The target is a YueH-like protein from Paenibacillaceae.

Target sequence: MNVTIIHAEMTQDPEKGYKGSVQFEVEGHKQPYEIILQLTSIRGTTWDYSLHFAKESGSEEQINAVEKAIEEDDDLFDDLIDAAAATLPEDEEA

Starting antibody Fv, numbered sequentially along each chain: VH: EVQLVESGGGLVQPGGSLRLSCAASEFTFSILYMSWVRQAPGKGLEWVSVILLGGTTYYADSVKGRFTISRDNSKNTLYLQMNSLRAEDTGVYYCARTESQGKQYWGQGTLVTVSS VL: DIQMTQSPSSLSASVGDRVTITCQASQDVDDLLNWYQQKPGKAPKLLIFDTDKLQTGVPSRFSASGSGTDFTFTISSLQPEDIATYYCHQKVSDSDTFGQGTRLEIK

Predicted structure:
């Protein structure tokens, strides 16, 4: 499944962990998507997500295929997480 | 498969300094945090420091103010700057990397000996 | 710092036995508790993360449960290759702490 990132962001909250948002297109799909990512503890290891159409509703069959790919293809989900995480500030030099 | 290799250990006198490195064999996008864990000879594991996804760092009370964790993501490398070393800092220092869904990798450790 | 107390500190059991190790935290660690196996001369190996989640490739005879301050690690049928020292480890917020370890031997 070929994905193009339109927009990505992630914020860190000491009490709520990480929250990310990625808007992306899938090759051959009618409408773009938005995934909301949440790691509810900054020390947790399991990301929660919700997937929606980014703008107008598209094909329900197509969004269901994206959700299935996210749950079955670790590379896709990791790529979306990494796209959001790349927007966090870089570390200061030690 | 990711491999972690620590280096920079050795024999140093009390009050001295060392800088440990932990190089990863592959770049990966899904790192959640990286840690230093040490083990004195014949003793249990002791957490030393962690650097989180967003760059926040934490330290064990026993090393706070003397040790600094840092990373260089472009080199896939974690560092531990150890200053004002004491005999009780002697041990094997492991680096560890935790990724999404609990994936975790450990190096084989580097020995630090602090002795007169 | 949160103190982690493991029980027992050492244990001798026969192949096929059910082995139980407990870990008690001095304060609530939520579900942010891991279990590690360490064999002599080797780095630690993560077995169970976030209380009860089995790491990929870890045999199903390993399990764990608990919440808050009281946690249990179980080997349902002890095998010869399970000889090791086992550690619990909490990672709540700004500190990590290992338990003192449990040395497991085969009779």
């Amino acid at each position: 499944m070929n994905v193009t990132i339109i927009h990505a962001e992630m914020t860190q909250d000491p009490e709520k962990g990480y929250k990310g948002s990625v808007q992306f297109e899938v090759e051959g799909h009618k409408q773009p998507y938005e995934i909301i990512l949440q790691l509810t503890s900054i020390r947790g290891t399991t990301w929660d997500y919700s997937l929606h159409f980014a703008k107008e509703s598209g094909s329900e069959e197509q969004i269901n295929a994206v959700e299935k790919a996210i749950e079955e293809d670790d590379d896709l989900f990791d790529d979306l997480i990494d796209a959001a995480a790349a927007t966090l500030p870089e570390d200061e030099e030690a | 498969e990711v491999q972690l290799v620590e280096s920079g250990g050795g024999l140093v006198q009390p009050g001295g300094s060392l800088r440990l490195s932990c190089a990863a064999s592959e770049f990966t996008f899904s790192i959640l945090y990286m840690s230093w864990v040490r083990q004195a000879p014949g003793k249990g594991l002791e957490w030393v420091s962690v650097i989180l996804l967003g760059g926040t760092t934490y330290y064990a009370d026993s090393v706070k103010g003397r040790f600094t964790i840092s990373r260089d993501n472009s080199k896939n490398t974690l560092y531990l700057q150890m200053n004002s070393l004491r005999a009780e800092d002697t041990g094997v220092y492991y680096c560890a990397r935790t990724e999404s869904q609990g994936k975790q990798y450990w190096g084989q450790g580097t020995l630090v000996t602090v002795s007169s | 710092d949160i103190q982690m107390t493991q029980s027992p500190s050492s244990l001798s059991a026969s192949v096929g036995d059910r082995v139980t190790i407990t870990c008690q935290a001095s304060q609530d660690v939520d579900d942010l508790l891991n279990w590690y196996q360490q064999k002599p001369g080797k780095a630690p190996k993560l077995l169970i993360f976030d209380t009860d989640k089995l790491q990929t490739g870890v045999p199903s005879r390993f399990s764990a449960s608990g919440s808050g301050t009281d946690f249990t690690f179980t080997i349902s049928s002890l095998q010869p290759e399970d000889i090791a020292t086992y550690y619990c480890h909490q990672k709540v917020s700004d500190s990590d702490t290992f338990g003192q370890g449990t040395r497991l031997e085969i009779k």

All structures and binding effects are computational predictions, not experimental measurements.

The first mutant is VH T98Q + VL L32I + VL K91L. VH T98 grazes target T45, both VL residues lie against target R43, and VL K91 also hydrogen-bonds to its backbone. Predicted affinity stays about the same, so the starting design remains the incumbent. VH Q98 rests on target T45, and both new VL side chains still meet target R43. New hydrogen bonds from VH S100 and VL V92 may offset the one lost with the lysine.

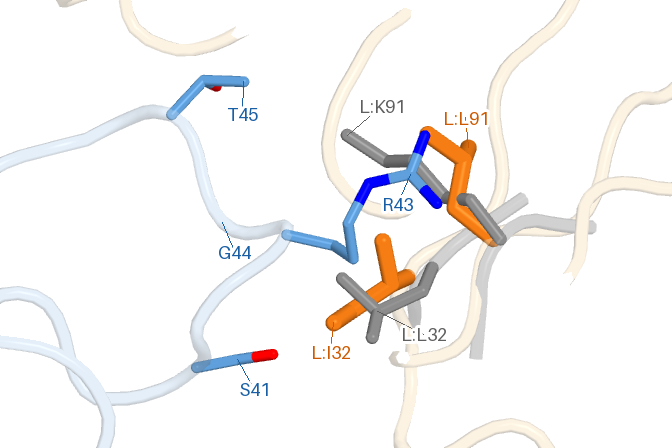
VL L32I + VL K91L near target S41, R43 and T45, with old side chains gray, new ones orange and target residues blue. In every panel, a dashed line is a polar contact in that particular model; the text counts only contacts that most of the models share.

In VH F29Y + VH Q104E + VL K91N, the outgoing phenylalanine touches target D82, the glutamine has no steady partner, and the lysine holds target R43. The modelled interface is plausibly as stable as before, and the incumbent stays. VH Y29 and VL N91 only skim their partners, while VH E104 remains unengaged. Hydrogen bonds gained elsewhere to target R43, T45 and W47 may compensate.

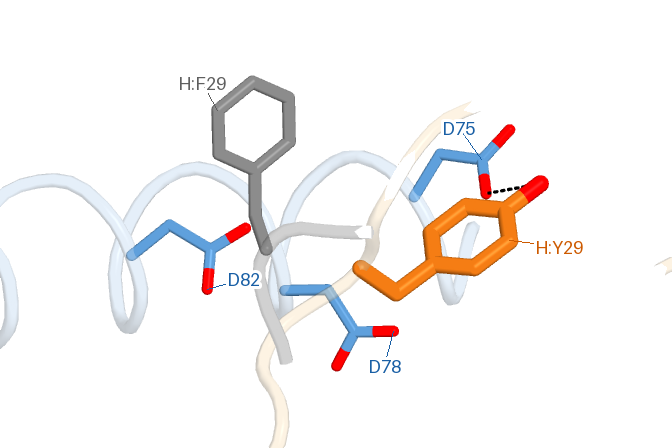
VH F29Y near target D75, D78 and D82.

VH S30K + VL K91W replaces a serine that contacts target D78 and D82, together with the lysine at target R43. The predicted consequence for complex formation is a loss. VH K30 forms a salt bridge with target D78, and VL W91 covers target R43 and G44, but VL L32, VL D50 and VH Q101 each lose a contact. The bulky indole may unsettle its neighbours along this target loop.

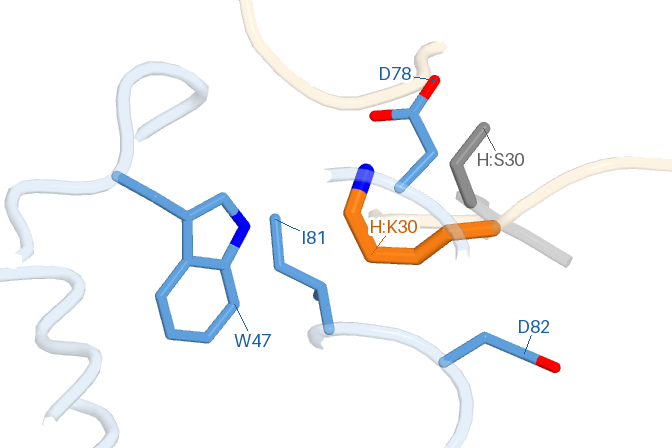
VH S30K near target W47, D78, I81 and D82.

VH G55K + VL S93Y + VL D96Q alters two residues that brush target D91 and R43, respectively, and an aspartate salt-bridged to target R43. Predicted affinity goes down sharply. No reliable pose emerges, so new contacts cannot be read. Removing the negative charge beside target R43 is one possible cause.

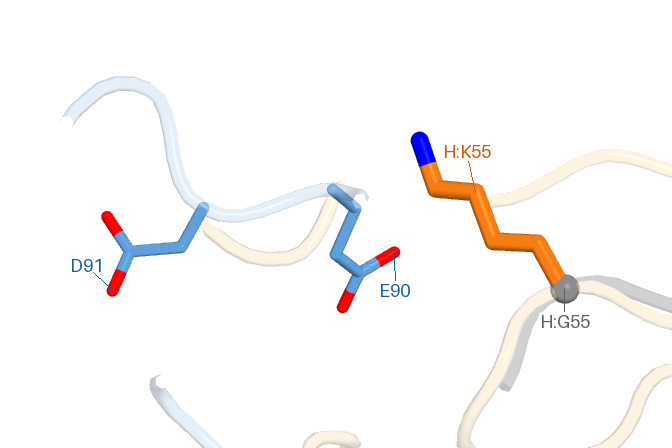
VH G55K near target E90 and D91.

VH T98Y + VL K53R + VL D96T changes the same aspartate and two residues in marginal contact with target T45 and T46. The interface is predicted to be far less stable, and again the Fv cannot be placed with confidence. Both this mutant and the previous one remove VL D96, which suggests that its carboxylate matters, although neither isolates it.

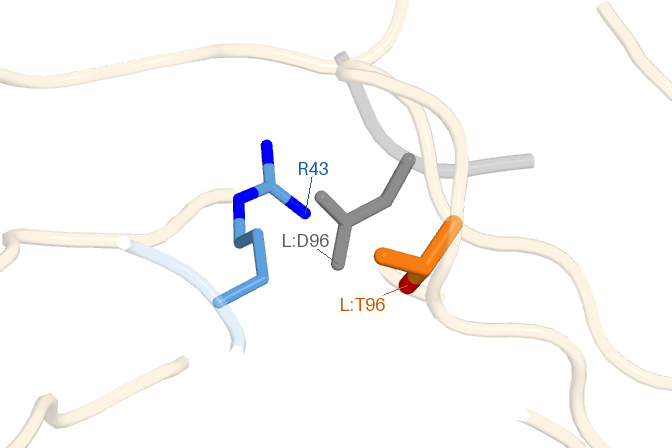
VL D96T near target R43.

In VL F49A + VL D50L, the original framework phenylalanine skims target T45 and T46, and the CDR-L2 aspartate hydrogen-bonds to target T45. The computed effect on complex formation is a loss. Neither new residue holds a contact, and nearby packing against target R43 and T46 diminishes. A leucine side chain cannot accept a hydrogen bond from threonine, which may contribute.

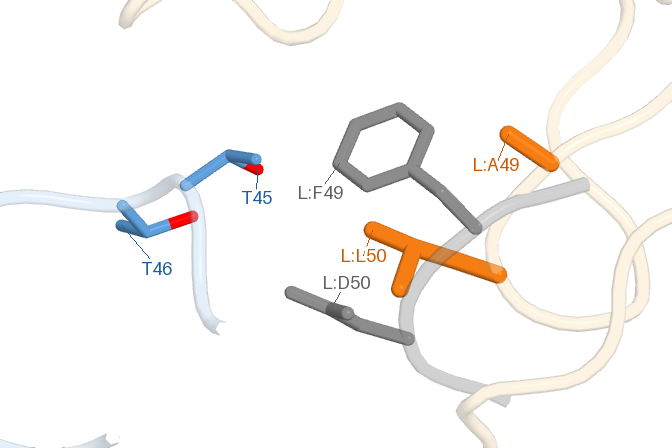
VL F49A + VL D50L near target T45 and T46.

VH L53N + VL S93G replaces a CDR-H2 leucine nestled among target Y18, A85 and L88, and a serine at the edge of target R43. Predicted affinity goes down. VH N53 makes only glancing contacts, and VL G93 remains peripheral. A polar amide probably suits this hydrophobic patch less well than leucine does. VH D72 also comes near the like-charged target E93.

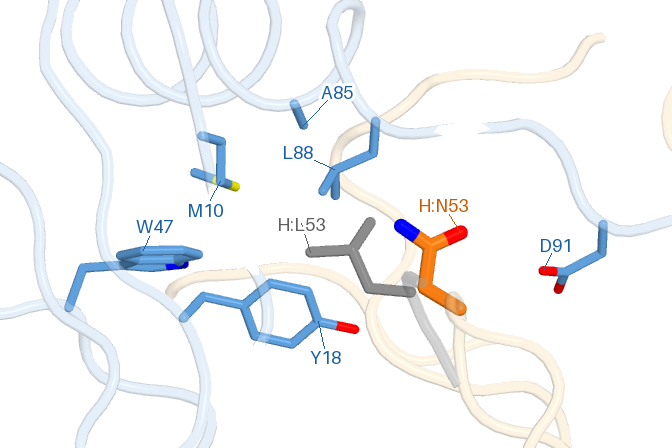
VH L53N near target Y18, A85, L88 and D91.

VH I51V + VH L52Y + VL K53R acts on an isoleucine grazing target D91, a leucine against target I42 and R43, and a lysine grazing target T46. The modelled interface is about as stable as before, and the starting design is kept. VH V51 has no steady partner, VH Y52 preserves the leucine's packing, and VL R53 hydrogen-bonds to target T46. The VL D96 salt bridge and two hydrogen bonds disappear, so gains elsewhere can apparently balance even that bridge.

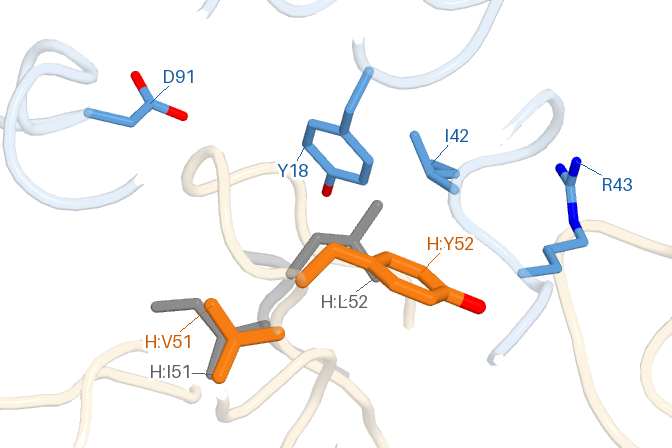
VH I51V + VH L52Y near target Y18, I42, R43 and D91.

In VH Y33E + VH Q101R + VL K91T, the outgoing tyrosine and lysine both contact target R43, while the CDR-H3 glutamine pairs backbones with target T45 and touches target T46. The predicted consequence for complex formation is a gain, and this mutant becomes the incumbent. VH E33 adds a salt bridge to target R43, which VL T91 holds through a backbone hydrogen bond. VH R101 keeps the backbone pairing, forms salt bridges with target E71 and D74, and lies on target F77. Better charge matching at two sites is the likely reason, though the contributions cannot be separated.

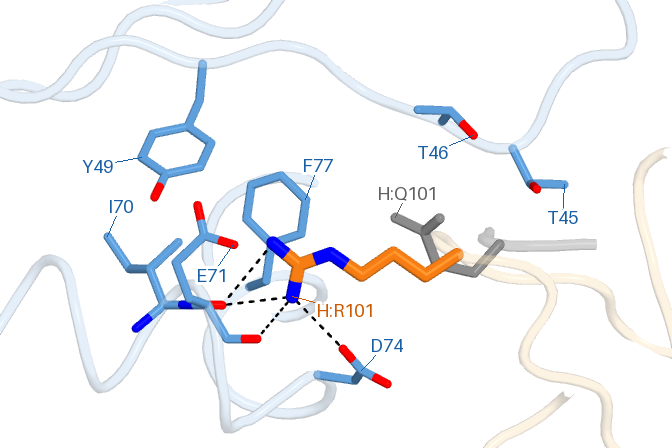
VH Q101R near target T45, E71, D74 and F77.

VH I31T + VH G54N + VH R101H changes an isoleucine on target A85, a glycine whose backbone bonds to target Y18, and the arginine bridging target E71 and D74. Predicted affinity is essentially unchanged, and the incumbent stands. VH T31 disengages, and VH H101 lacks the salt bridges but rests on target T46 and F77. Hydrogen bonds from VH N54 to target Q12 and Y18 may make up the difference.

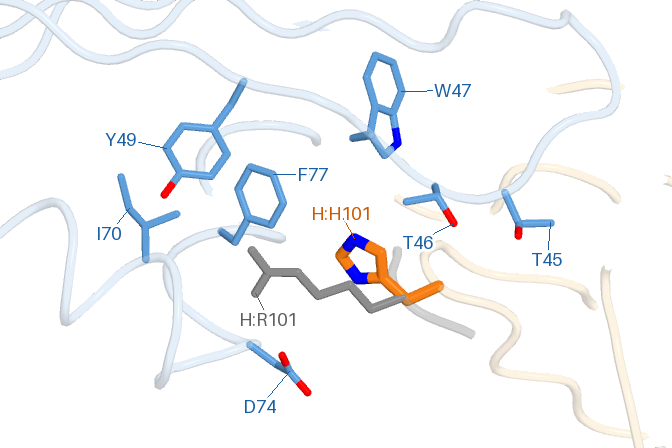
VH R101H near target T45, T46, D74 and F77.

VH F29S + VH T56I + VH R101Y replaces that same salt-bridging arginine and two residues that lack steady contacts in the incumbent. The modelled interface is plausibly more stable, and all three replacements are carried forward. The pose shifts, with VH I56 against target Q12 and P14 and VH S29 just reaching target D78 and D82. VH Y101 lies on target T46 and F77 and bonds to the backbone of target W47. Broader nonpolar packing, which also involves VH L32 and VH L53, may outweigh the lost charge pairs.

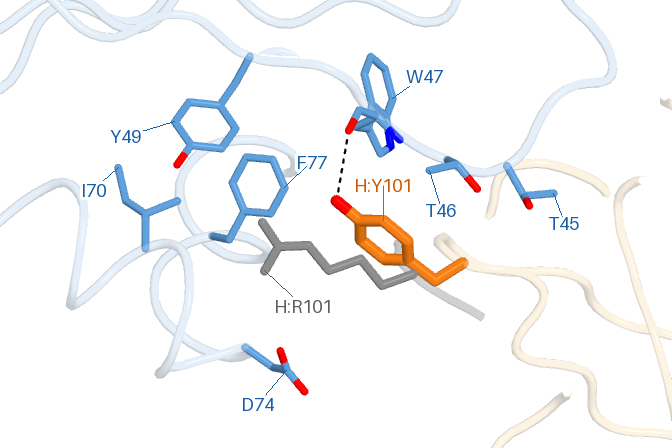
VH R101Y near target T46, W47, D74 and F77.

In VH Y101R + VH K103R, the outgoing tyrosine contacts target T45, T46, W47 and F77, while the lysine has no lasting partner. The computed effect on complex formation is a gain, making this the incumbent. VH R101 now forms salt bridges with target D74 and D78, and VH R103 stays unengaged. In the shifted pose, arginine probably complements this acidic helix better than tyrosine, although an indirect effect of VH R103 is not excluded.

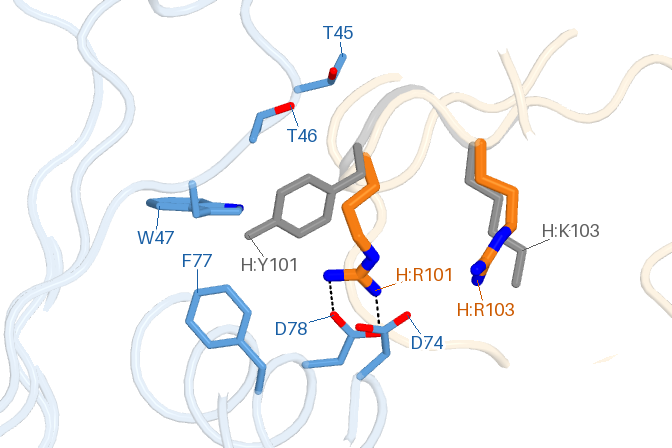
VH Y101R + VH K103R near target T45, D74, F77 and D78.

VH E33T + VH L52M + VH G54S alters the glutamate paired with target R43, the leucine on target I42 and R43, and a glycine skimming target Q12, L88 and P89. Predicted affinity drops steeply. VH M52 keeps the leucine's contacts and VH S54 engages target Q12 and Y18, but VH T33 loses target R43 and VH I56 loses its packing. The missing salt bridge is a likely contributor.

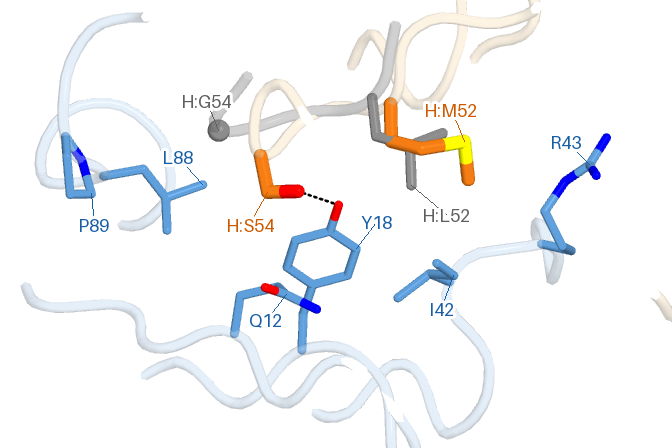
VH L52M + VH G54S near target Q12, Y18, I42 and R43.

VH L52G + VH R101K replaces the leucine on target I42 and R43 and the arginine bridging target D74 and D78. The interface is expected to be much less stable. VH G52 contacts neither former partner, VH K101 bridges only target D74, and VH S100 and VH G102 lose their hydrogen bonds. Glycine presumably leaves a gap, while lysine cannot spread its bonds as widely as arginine.

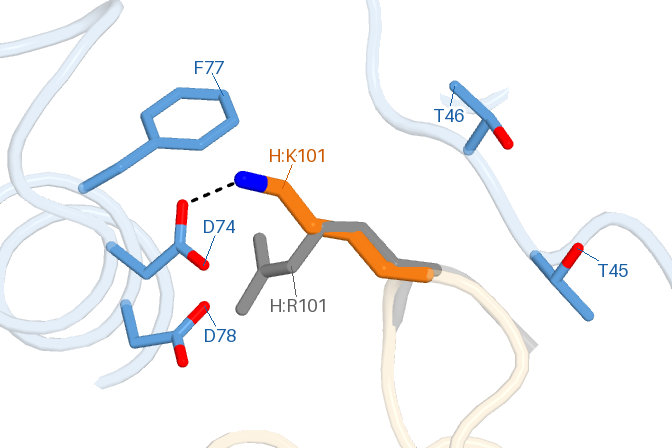
VH R101K near target T45, D74, F77 and D78.

In VH S29Y + VH E33F + VH R101Q, the outgoing serine brushes target D78 and D82, the glutamate pairs with target R43, and the arginine pairs with target D74 and D78. The predicted consequence for complex formation is a loss. VH Y29 meets target D82 and A86, VH F33 meets target R43 and T45, and VH Q101 meets target T46. This added packing apparently fails to replace the salt bridges.

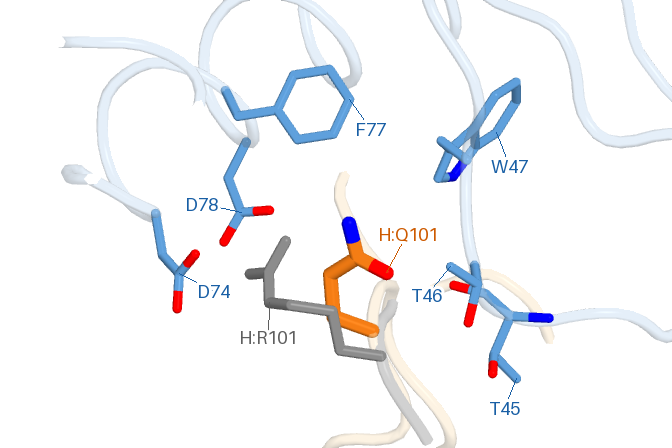
VH R101Q near target T45, T46, D74 and D78.

VH L32M + VH G102L + VL L32F changes a leucine seated among target L39, T45 and W47, a glycine whose backbone bonds to target T45, and a leucine on target R43. Predicted affinity goes down greatly. VH M32 retains only target W47, VH L102 touches target T45 without the hydrogen bond, and VL F32 meets target S41 instead of R43. The longer or bulkier side chains probably disturb a close fit around the target loop.

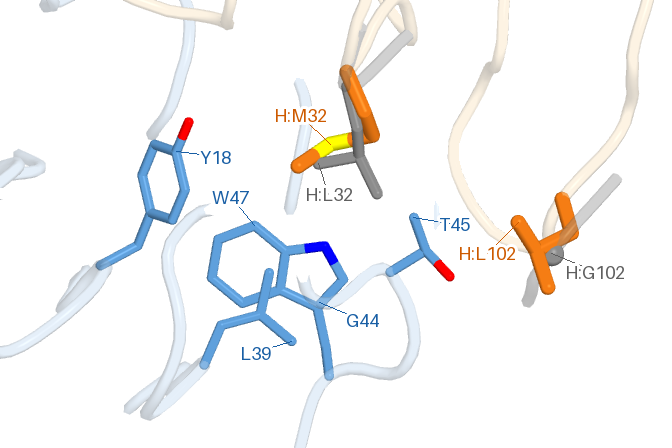
VH L32M + VH G102L near target L39, G44, T45 and W47.

VH E33D + VH S100G + VL L32T replaces the glutamate and leucine that contact target R43 and a serine hydrogen-bonded to target W47. The modelled interface is plausibly far less stable. VH D33 and VL T32 have no steady partners, VH G100 merely grazes target D78, and VH R101 loses its bridge to that residue. Aspartate keeps the charge but is one methylene shorter, so reach seems to matter, although the other replacements may share the cost.

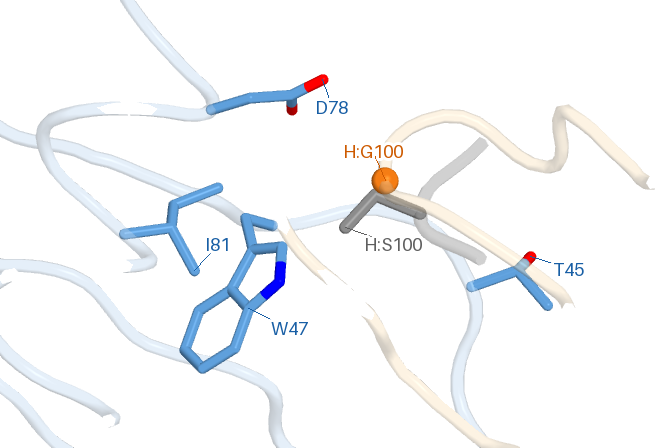
VH S100G near target T45, W47, D78 and I81.

The best design overall is the incumbent established by VH Y101R + VH K103R. It differs from the start by VH F29S + VH Y33E + VH T56I + VH Q101R + VH K103R + VL K91T. It is predicted to bind far better than the start, and its interface is modelled with confidence.

Final sequence: VH: EVQLVESGGGLVQPGGSLRLSCAASEFTSSILEMSWVRQAPGKGLEWVSVILLGGITYYADSVKGRFTISRDNSKNTLYLQMNSLRAEDTGVYYCARTESRGRQYWGQGTLVTVSS VL: DIQMTQSPSSLSASVGDRVTITCQASQDVDDLLNWYQQKPGKAPKLLIFDTDKLQTGVPSRFSASGSGTDFTFTISSLQPEDIATYYCHQTVSDSDTFGQGTRLEIK

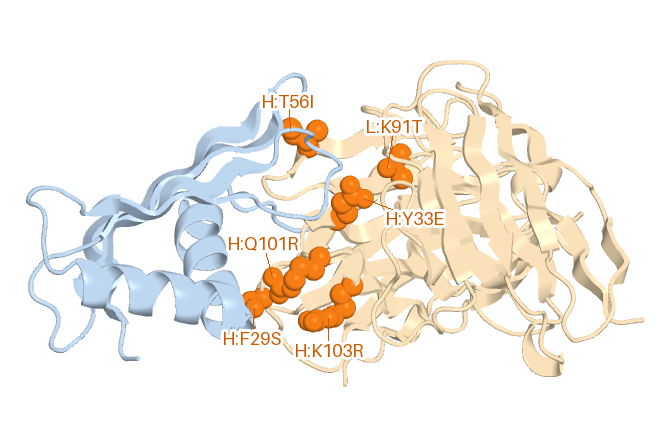
The whole final complex, with the target pale blue, the binder pale orange and side chains that differ from the start as orange spheres.

The predictions favor a binder that surrounds target R43 and matches the nearby acidic helix, with the caution that every mutant combines replacements. Around target R43, they favor glutamate at VH 33 and aspartate at VL 96, an aliphatic side chain at VL 32, and a substantial one at VH 52, where leucine, tyrosine and methionine all keep the packing. At VH 101, arginine serves target D74 and D78 in the final pose, though aromatic residues offer an alternative by lying on target F77. Every residue tried there keeps the backbone pairing with target T45. Beside it, serine at VH 100 and glycine at VH 102 supply hydrogen bonds to target W47 and T45.

Nonpolar side chains are favored at VH 32, against target L39 and W47, at VH 53, against target Y18, A85 and L88, and at VH 56, against target Q12 and P14. The predictions argue against removing either acid beside target R43, shortening VH E33, stripping the side chain from VH 52, making VH 53 polar, or adding bulk at VH 102 or VL 91.